Engineer: A phenylalanine on a strand stands out beside the many acidic residues at this site. The target is oxidized purine nucleoside triphosphate hydrolase from the Patescibacteria group: MQEEKVLFKATVCIPIKDGQVLLGMKTRKIGMGCWNGYGGGVDEGETIAECAIRELEEEVGLKAKFDDLEKVAIVDFHNEKSDGSMFVSRVHFFLVKDWIGEPTETEDGAMVTPTFFDLTDLPYDKMMPADREFFPLILNGKKVLVESHYTPYQKELKREVKIQEVEELPEE

The starting design is an 82-residue minibinder: MKLNRREEAELAERVMRIAKRMVRKYKQAQARYGSGGKTPAAARAEFLAHLFEVVEKMLAEVDDEGFKARVIDAVREYVRQQ

Backbone model:
Amino acid sequence: MQEEKVLFKATVCIPIKDGQVLLGMKTRKIGMGCWNGYGGGVDEGETIAECAIRELEEEVGLKAKFDDLEKVAIVDFHNEKSDGSMFVSRVHFFLVKDWIGEPTETEDGAMVTPTFFDLTDLPYDKMMPADREFFPLILNGKKVLVESHYTPYQKELKREVKIQEVEELPEE
Amino acid sequence: MKLNRREEAELAERVMRIAKRMVRKYKQAQARYGSGGKTPAAARAEFLAHLFEVVEKMLAEVDDEGFKARVIDAVREYVRQQ
């Protein structure tokens, strides 16, 4: 297995306020047709937290401060490619506790229909398979390390998701 | 729609910001997944078609054809440098 060397870093922000979570509908690529948090890949020269804030504004128009972020998960997505090779995306998940602005759709149409869901009524049947496993934990005050294994384009889980609750998350 | 100079500058800046974001995302996807079962040329052509569809939609309500052409040309130049 030669693929453990390829590691891409990304972030996902989950805005949460007044007992509700803001999610958007992906229209393209991985996660198309599913409700997702807001994020993307870490750029050269930026920190994980800087990426989280930048991607949140880019995808849904919300401006947050560093102090508004709460790191709640580090998830390693082991992704098979169509050619059988593998890569890993290490994704840092943040709850975002406050922001300025109102949710908007971006002009590129990648994330649409920003919608607030009650914490007790999330649309799990329309969320990514691994997210269904760990979102209940992180939305209930837990911090987790997660390992997931997916078929190409994250269409299906190849095996059971591994979840480890922790008291603190590494900075990475 | 007719825009004053300040409104034109703001729209042009917004178009460039969106274009730069789309190019960044495309490059990240190429690094992670390659061309997704397409040739690199086909993947690039599909991306560029989508990029300019978005740009033209953002400019669709503007009456000033000279301004629109200048913004489209700025996006083309940016893409060429990438």
């Amino acid at each position: 297995m030669q693929e453990e060397k390829v590691l891409f870093k990304a972030t996902v922000c989950i805005p949460i306020k007044d007992g509700q979570v803001l999610l958007g509908m992906k229209t393209r690529k991985i996660g198309m047709g599913c409700w997702n948090g807001y994020g993307g890949g870490v750029d050269e020269g930026e920190t994980i937290a800087e990426c989280a804030i930048r991607e949140l504004e880019e995808e849904v128009g919300l401006k947050a401060k560093f102090d508004d972020l709460e790191k709640v998960a580090i998830v390693d997505f082991h992704n098979e490619k169509s050619d059988g090779s593998m890569f890993v995306s290490r994704v840092h998940f943040f709850l975002v506790k406050d922001w300025i602005g109102e949710p908007t759709e971006t002009e590129d149409g990648a994330m649409v229909t920003p919608t607030f869901f009650d914490l007790t009524d999330l649309p799990y049947d329309k969320m990514m398979p691994a997210d269904r496993e760990f979102f209940p934990l992180i939305l209930n005050g837990k911090k987790v390390l997660v390992e997931s294994h997916y078929t190409p384009y994250q269409k299906e889980l190849k095996r059971e998701v591994k979840i480890q609750e922790v008291e603190e998350l590494p900075e990475e | 729609m007719k825009l004053n100079r300040r409104e034109e500058a703001e729209l042009a800046e917004r178009v460039m910001r969106i274009a730069k974001r789309m190019v960044r995302k495309y490059k990240q996807a190429q690094a992670r997944y390659g061309s997704g079962g397409k040739t690199p040329a086909a993947a690039r052509a599909e991306f560029l078609a989508h990029l300019f569809e978005v740009v033209e939609k953002m400019l669709a309500e503007v009456d000033d054809e000279g301004f629109k052409a200048r913004v489209i040309d700025a996006v083309r130049e940016y893409v060429r440098q990438q």

Analyst: That is the target's Phe8, which meets the binder's first helix. Every structure and binding verdict here comes from computation, not measurement.

Engineer: Do Arg32Gln and Tyr33Trp push the binder's affinity up or down?

Analyst: Up, by prediction, so this mutant becomes the baseline. On the first helix, Gln32 keeps arginine's packing against target Phe8 and Phe87. Trp33 retains tyrosine's contacts with target Ile30 and Phe87 and adds Asn79, Pro152 and Tyr153. The larger ring plausibly fills that patch better, though either substitution could contribute.

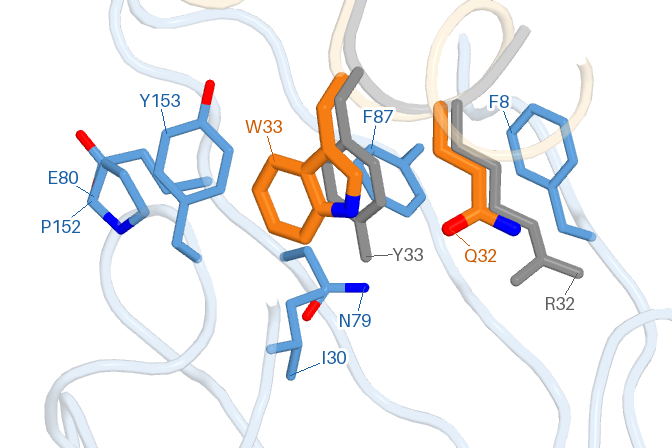
Arg32Gln and Tyr33Trp, with old side chains gray, new ones orange, and target residues including Phe8, Ile30, Phe87 and Tyr153 blue. The close-ups each come from a single predicted structure, whose polar contacts are dashed; the text goes by what most predictions agree on, which may be fewer bonds.

Engineer: What's the binding verdict on Lys25Met with Gln32Met?

Analyst: Unfavorable: weaker predicted binding, so the baseline stays. Lys25, on the first helix, forms salt bridges with target Glu55 and Glu59, whereas methionine only grazes Asp108. Met32 meets the same two phenylalanines as glutamine, making the lost charge pairing the likelier cause.

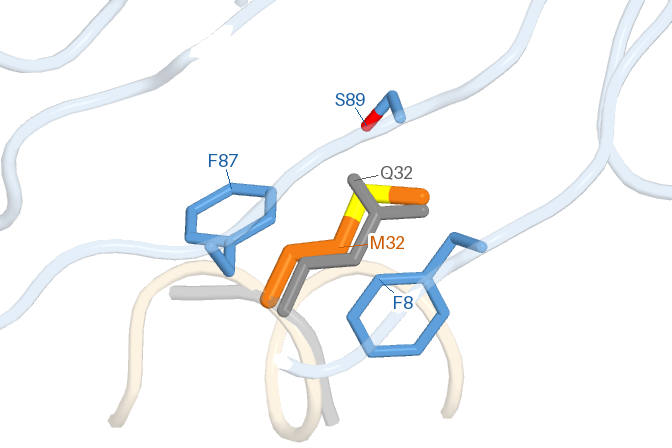
Gln32Met beside target Phe8, Phe87 and Ser89.

Engineer: How would binding shift if the binder took on Arg21Leu and Arg24His?

Analyst: It would be expected to weaken. Arg21, on the first helix, contacts target Glu58 and Thr106 and pairs with Asp108; leucine just brushes Glu58. His24 trades salt bridges to target Asp43 and Glu58 for a hydrogen bond and packing with Asp43. Binder Lys25 also loses its bridge to Glu59. Removing so much charge pairing probably suits this acidic surface poorly.

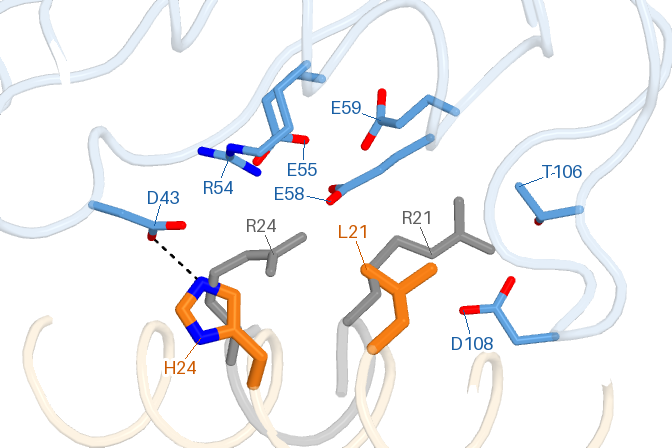
Arg21Leu and Arg24His near target Asp43, Glu58, Glu59 and Asp108.

Engineer: Is the mutant with Arg14Trp and Trp33Gln worth pursuing?

Analyst: No, it is predicted to bind far worse. In the baseline, Arg14 on the first helix pairs with target Glu107, and Trp33 covers the patch around target Ile30 and Phe87. The mutant cannot be placed reliably, so its contacts are unknown, but it may lose its grip at both ends of the interface.

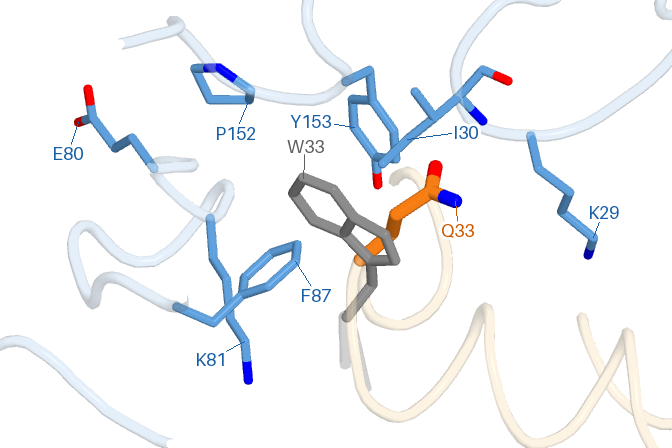
Trp33Gln with target Ile30, Phe87, Pro152 and Tyr153.

Engineer: Suppose the binder gets Ile18Lys and Lys25Asn. What happens to binding?

Analyst: Predicted binding drops sharply, with no trustworthy bound arrangement. Binder Ile18 normally rests against target Glu107, while Lys25 reaches Glu55 and Glu59. A short, neutral asparagine cannot supply those salt bridges, which fits the methionine result, although Lys18 may share the blame.

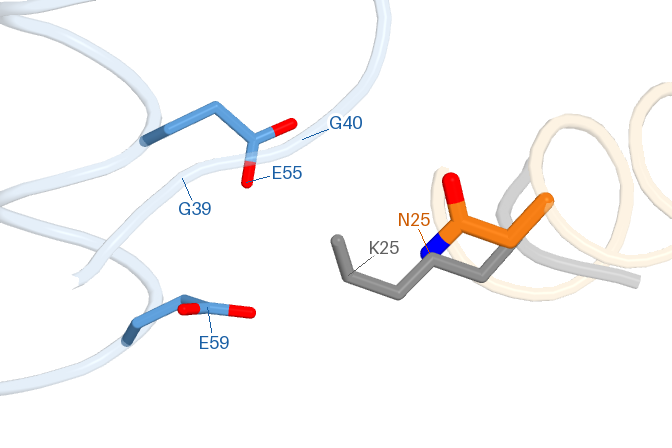
Lys25Asn with target Gly39, Gly40, Glu55 and Glu59.

Engineer: Do Arg14Lys and Gln32Ile move affinity up or down?

Analyst: Down, in the prediction. Lys14 preserves the salt bridge to target Glu107, and Ile32 still lies against Phe8 and Phe87. Binder Ala31 loses touch with Phe8, while Trp33 and His50 gain hydrogen bonds to target Tyr153 and Asp108. These mixed changes don't explain the decline.

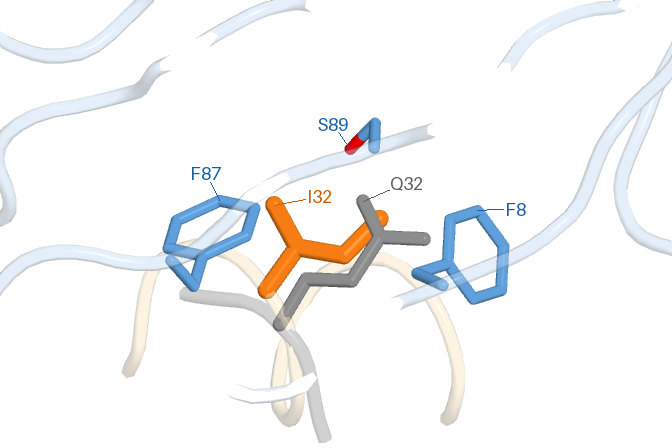
Gln32Ile beside target Phe8, Phe87 and Ser89.

Engineer: What's the verdict on Arg24Asp with Val54Tyr?

Analyst: Very unfavorable: much weaker computed binding, and no dependable placement. Aspartate puts a negative charge where Arg24 pairs with target Asp43 and Glu58. On the second helix, Val54 sits against the target loop carrying Glu107 and Asp108, where tyrosine may be too bulky. Repulsion and crowding are both plausible.

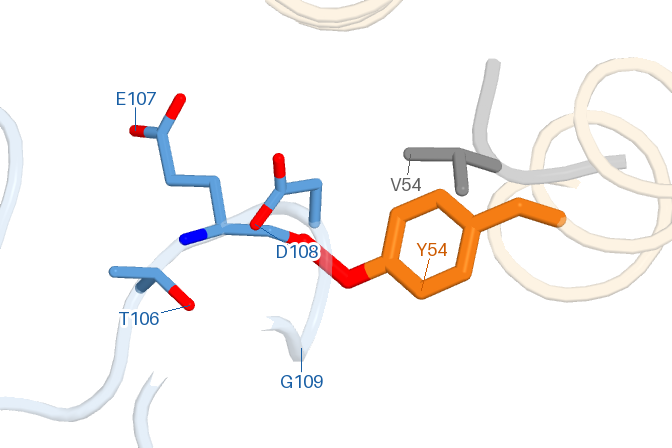
Val54Tyr with target Thr106, Glu107, Asp108 and Gly109.

Engineer: How would binding shift with Arg14His and Gln32Met?

Analyst: It is expected to stay about the same, and the baseline stands. His14 replaces the salt bridge to target Glu107 with a hydrogen bond and packing, while Met32 keeps both phenylalanine contacts. Methionine seems tolerated here, which points further toward Lys25Met as the trouble in its earlier pairing.

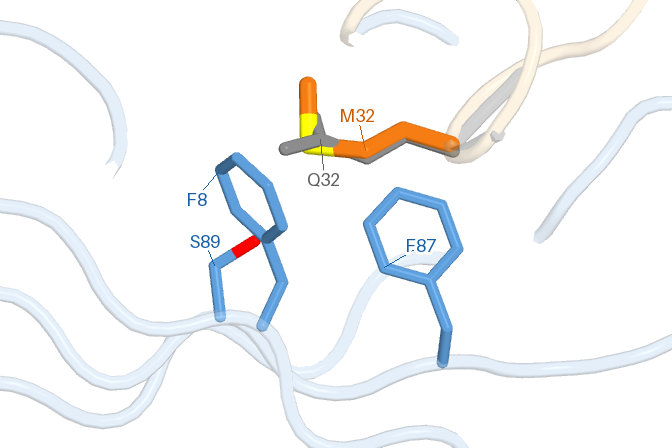
Gln32Met near target Phe8, Phe87 and Ser89.

Engineer: Is Arg21Ser with Ala31Gly worth pursuing?

Analyst: Not for binding, which is predicted to be essentially unchanged. Ser21 hydrogen-bonds to target Glu58 but gives up Thr106 and the Asp108 salt bridge. Gly31 loses alanine's contact with target Phe8, and binder Arg24 gains packing against target Arg54. Apparently position 21 can manage without a charge, perhaps because serine keeps a polar contact that leucine cannot.

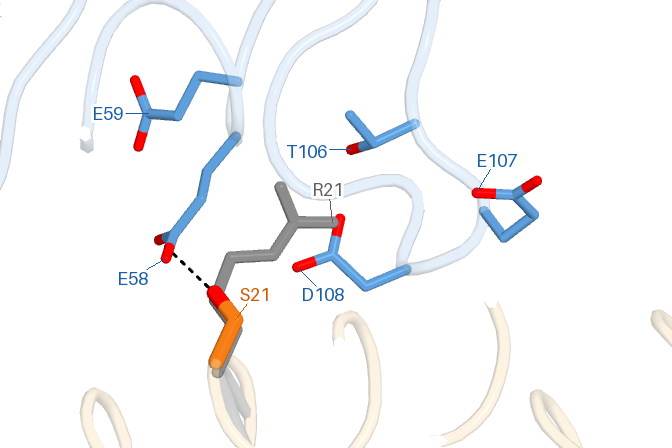
Arg21Ser near target Glu58, Thr106 and Asp108.

Engineer: What happens to binding with Arg14Met and Ala31Phe?

Analyst: Modelled binding decreases. Met14 hardly reaches target Glu107, so that salt bridge goes. Phe31 contacts target Phe8, as alanine does. Binder Gln28 gains packing with Phe8 and Gln32 a hydrogen bond to target Ser89, but losing the polar link to Glu107 may outweigh them.

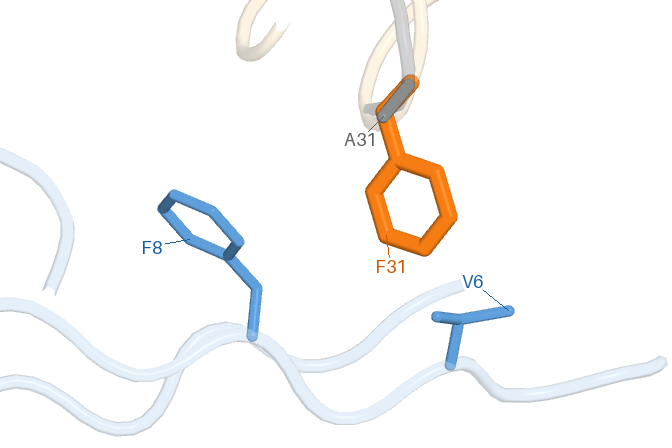
Ala31Phe beside target Val6 and Phe8.

Engineer: Would Ala31Ser and Val54Pro send affinity up or down?

Analyst: Down, as modelled. Ser31 maintains the contact with target Phe8, while Pro54 keeps valine's contact with target Asp108 but loses Glu107. Proline lacks the backbone hydrogen that a helix uses for bonding, so it may also unsettle the second helix.

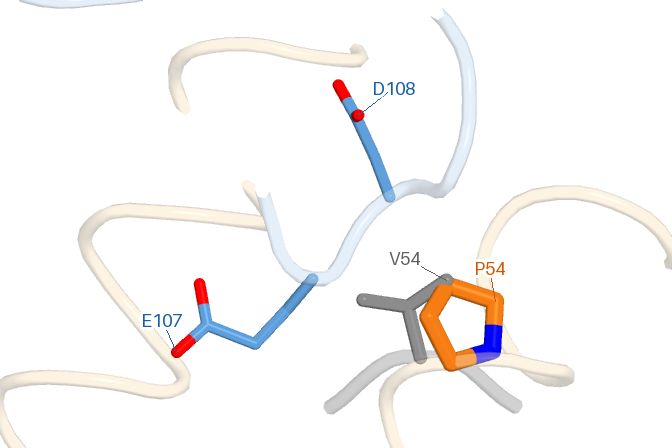
Val54Pro beside target Glu107 and Asp108.

Engineer: What's the binding verdict on Arg14Asp with Met22Ser?

Analyst: Unfavorable: binding is predicted to weaken. Asp14 has no lasting target contact, and its charge would tend to repel Glu107, arginine's partner. Met22, on the first helix, lies against target Asp108, which the shorter serine scarcely reaches. Both substitutions plausibly loosen the hold on this acidic loop.

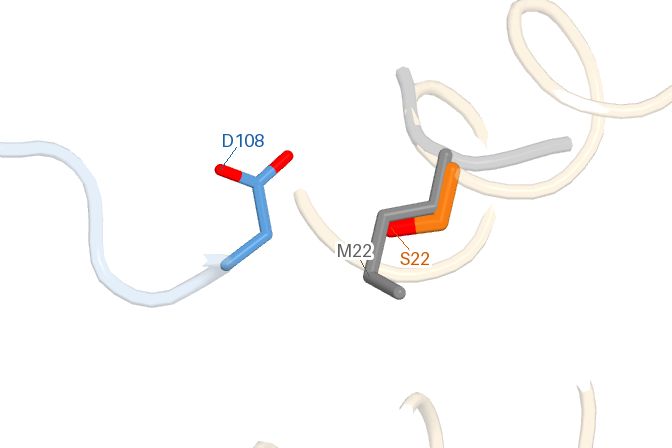
Met22Ser beside target Asp108.

Engineer: How would binding respond to Met22Asn and Val54Tyr?

Analyst: It would be expected to weaken greatly, and no reliable complex emerges. In the baseline, Met22 and Val54 both lean on target Asp108, with Val54 also touching Glu107. Both mutants carrying Tyr54 fare very badly, suggesting the ring doesn't fit, though neither tests it alone.

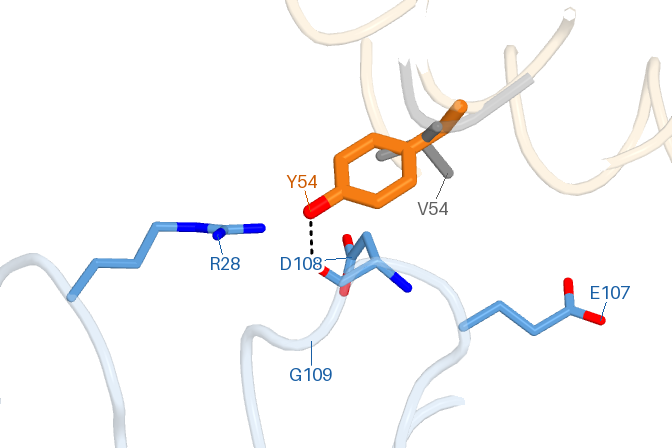
Val54Tyr with target Arg28, Glu107, Asp108 and Gly109.

Engineer: Is the mutant with Arg17Lys and Ala29Asp worth pursuing?

Analyst: Yes, it is predicted to bind better, and both first-helix substitutions join Gln32 and Trp33 in the baseline. Ala29 only skims target Lys29, whereas aspartate packs against it and forms a salt bridge. Neither residue at binder position 17 holds a steady target contact, so the new charge pair is the likelier explanation, though it isn't isolated.

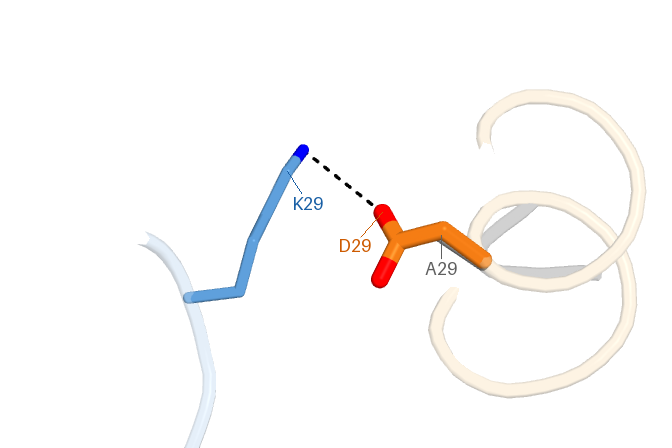
The binder's Ala29Asp beside the target's Lys29.

Engineer: Suppose that baseline takes on Ile18Ala and Gln28Trp. What happens to binding?

Analyst: Predicted binding increases, and both are carried forward. Ala18 still touches target Glu107. On the same helix, Gln28 contacts target Gly41 and hydrogen-bonds to Asp43; tryptophan gives up that bond but spreads across Phe8, Lys9 and Gly41. Broader packing may help, but other contacts shift too. Binder Lys17 gains a salt bridge to target Glu57, Arg24 packs against target Arg54, and Gln32 hydrogen-bonds to target Ser89, while binder His50 leaves target Arg28.

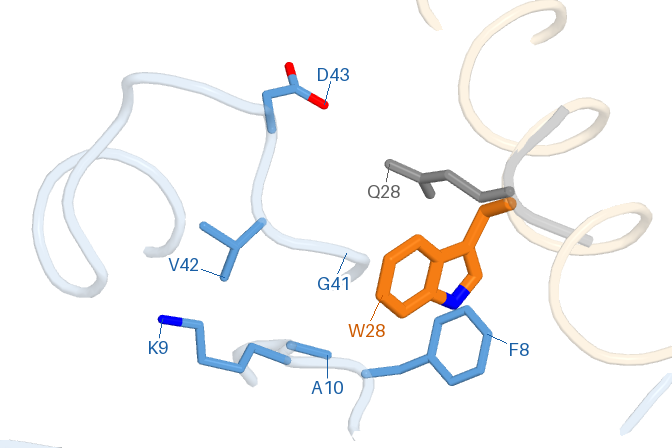
Gln28Trp near target Phe8, Lys9, Gly41 and Asp43.

Engineer: Which design comes out best overall?

Analyst: The one combining Arg17Lys, Ile18Ala, Gln28Trp, Ala29Asp, Arg32Gln and Tyr33Trp. It has a confidently modelled interface and far better predicted binding than the start: MKLNRREEAELAERVMKAAKRMVRKYKWDQAQWGSGGKTPAAARAEFLAHLFEVVEKMLAEVDDEGFKARVIDAVREYVRQQ

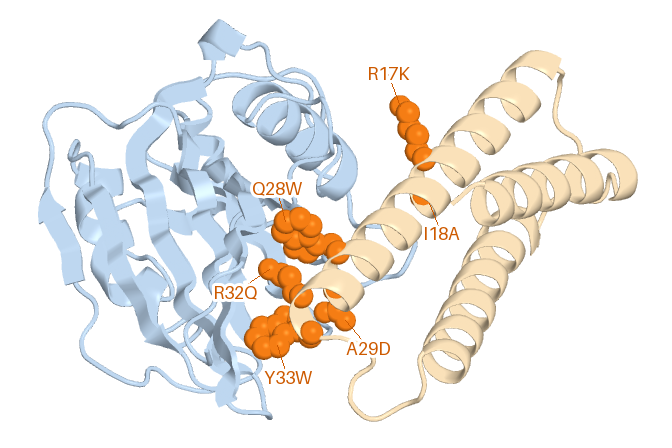
The whole final complex, with the target pale blue, the binder pale orange, and side chains that differ from the start as orange spheres.

Engineer: So what does this target want from a binder?

Analyst: The predictions favor a first helix with an aromatic stretch and a basic stretch, though paired substitutions make each position's role an inference. Tryptophans at binder positions 28 and 33 cover the surfaces around target Phe8 and Phe87, with glutamine at 32 touching both rings and aspartate at 29 meeting target Lys29. Binder Arg24 and Lys25 supply positive charge for target Asp43, Glu55, Glu58 and Glu59, and Lys17 reaches Glu57.

At the target's Glu107 and Asp108 loop, the predictions favor arginine or histidine at binder position 14, methionine at 22 and compact valine at 54. Small side chains appear acceptable at 18, 21 and 31. The changes to avoid are those seen in mutants with weaker predicted binding, chiefly removing the positive charge at 24 or 25, losing the ring at 33, abandoning position 14's polar contact, putting a short polar residue at 22, and placing tyrosine or proline at 54.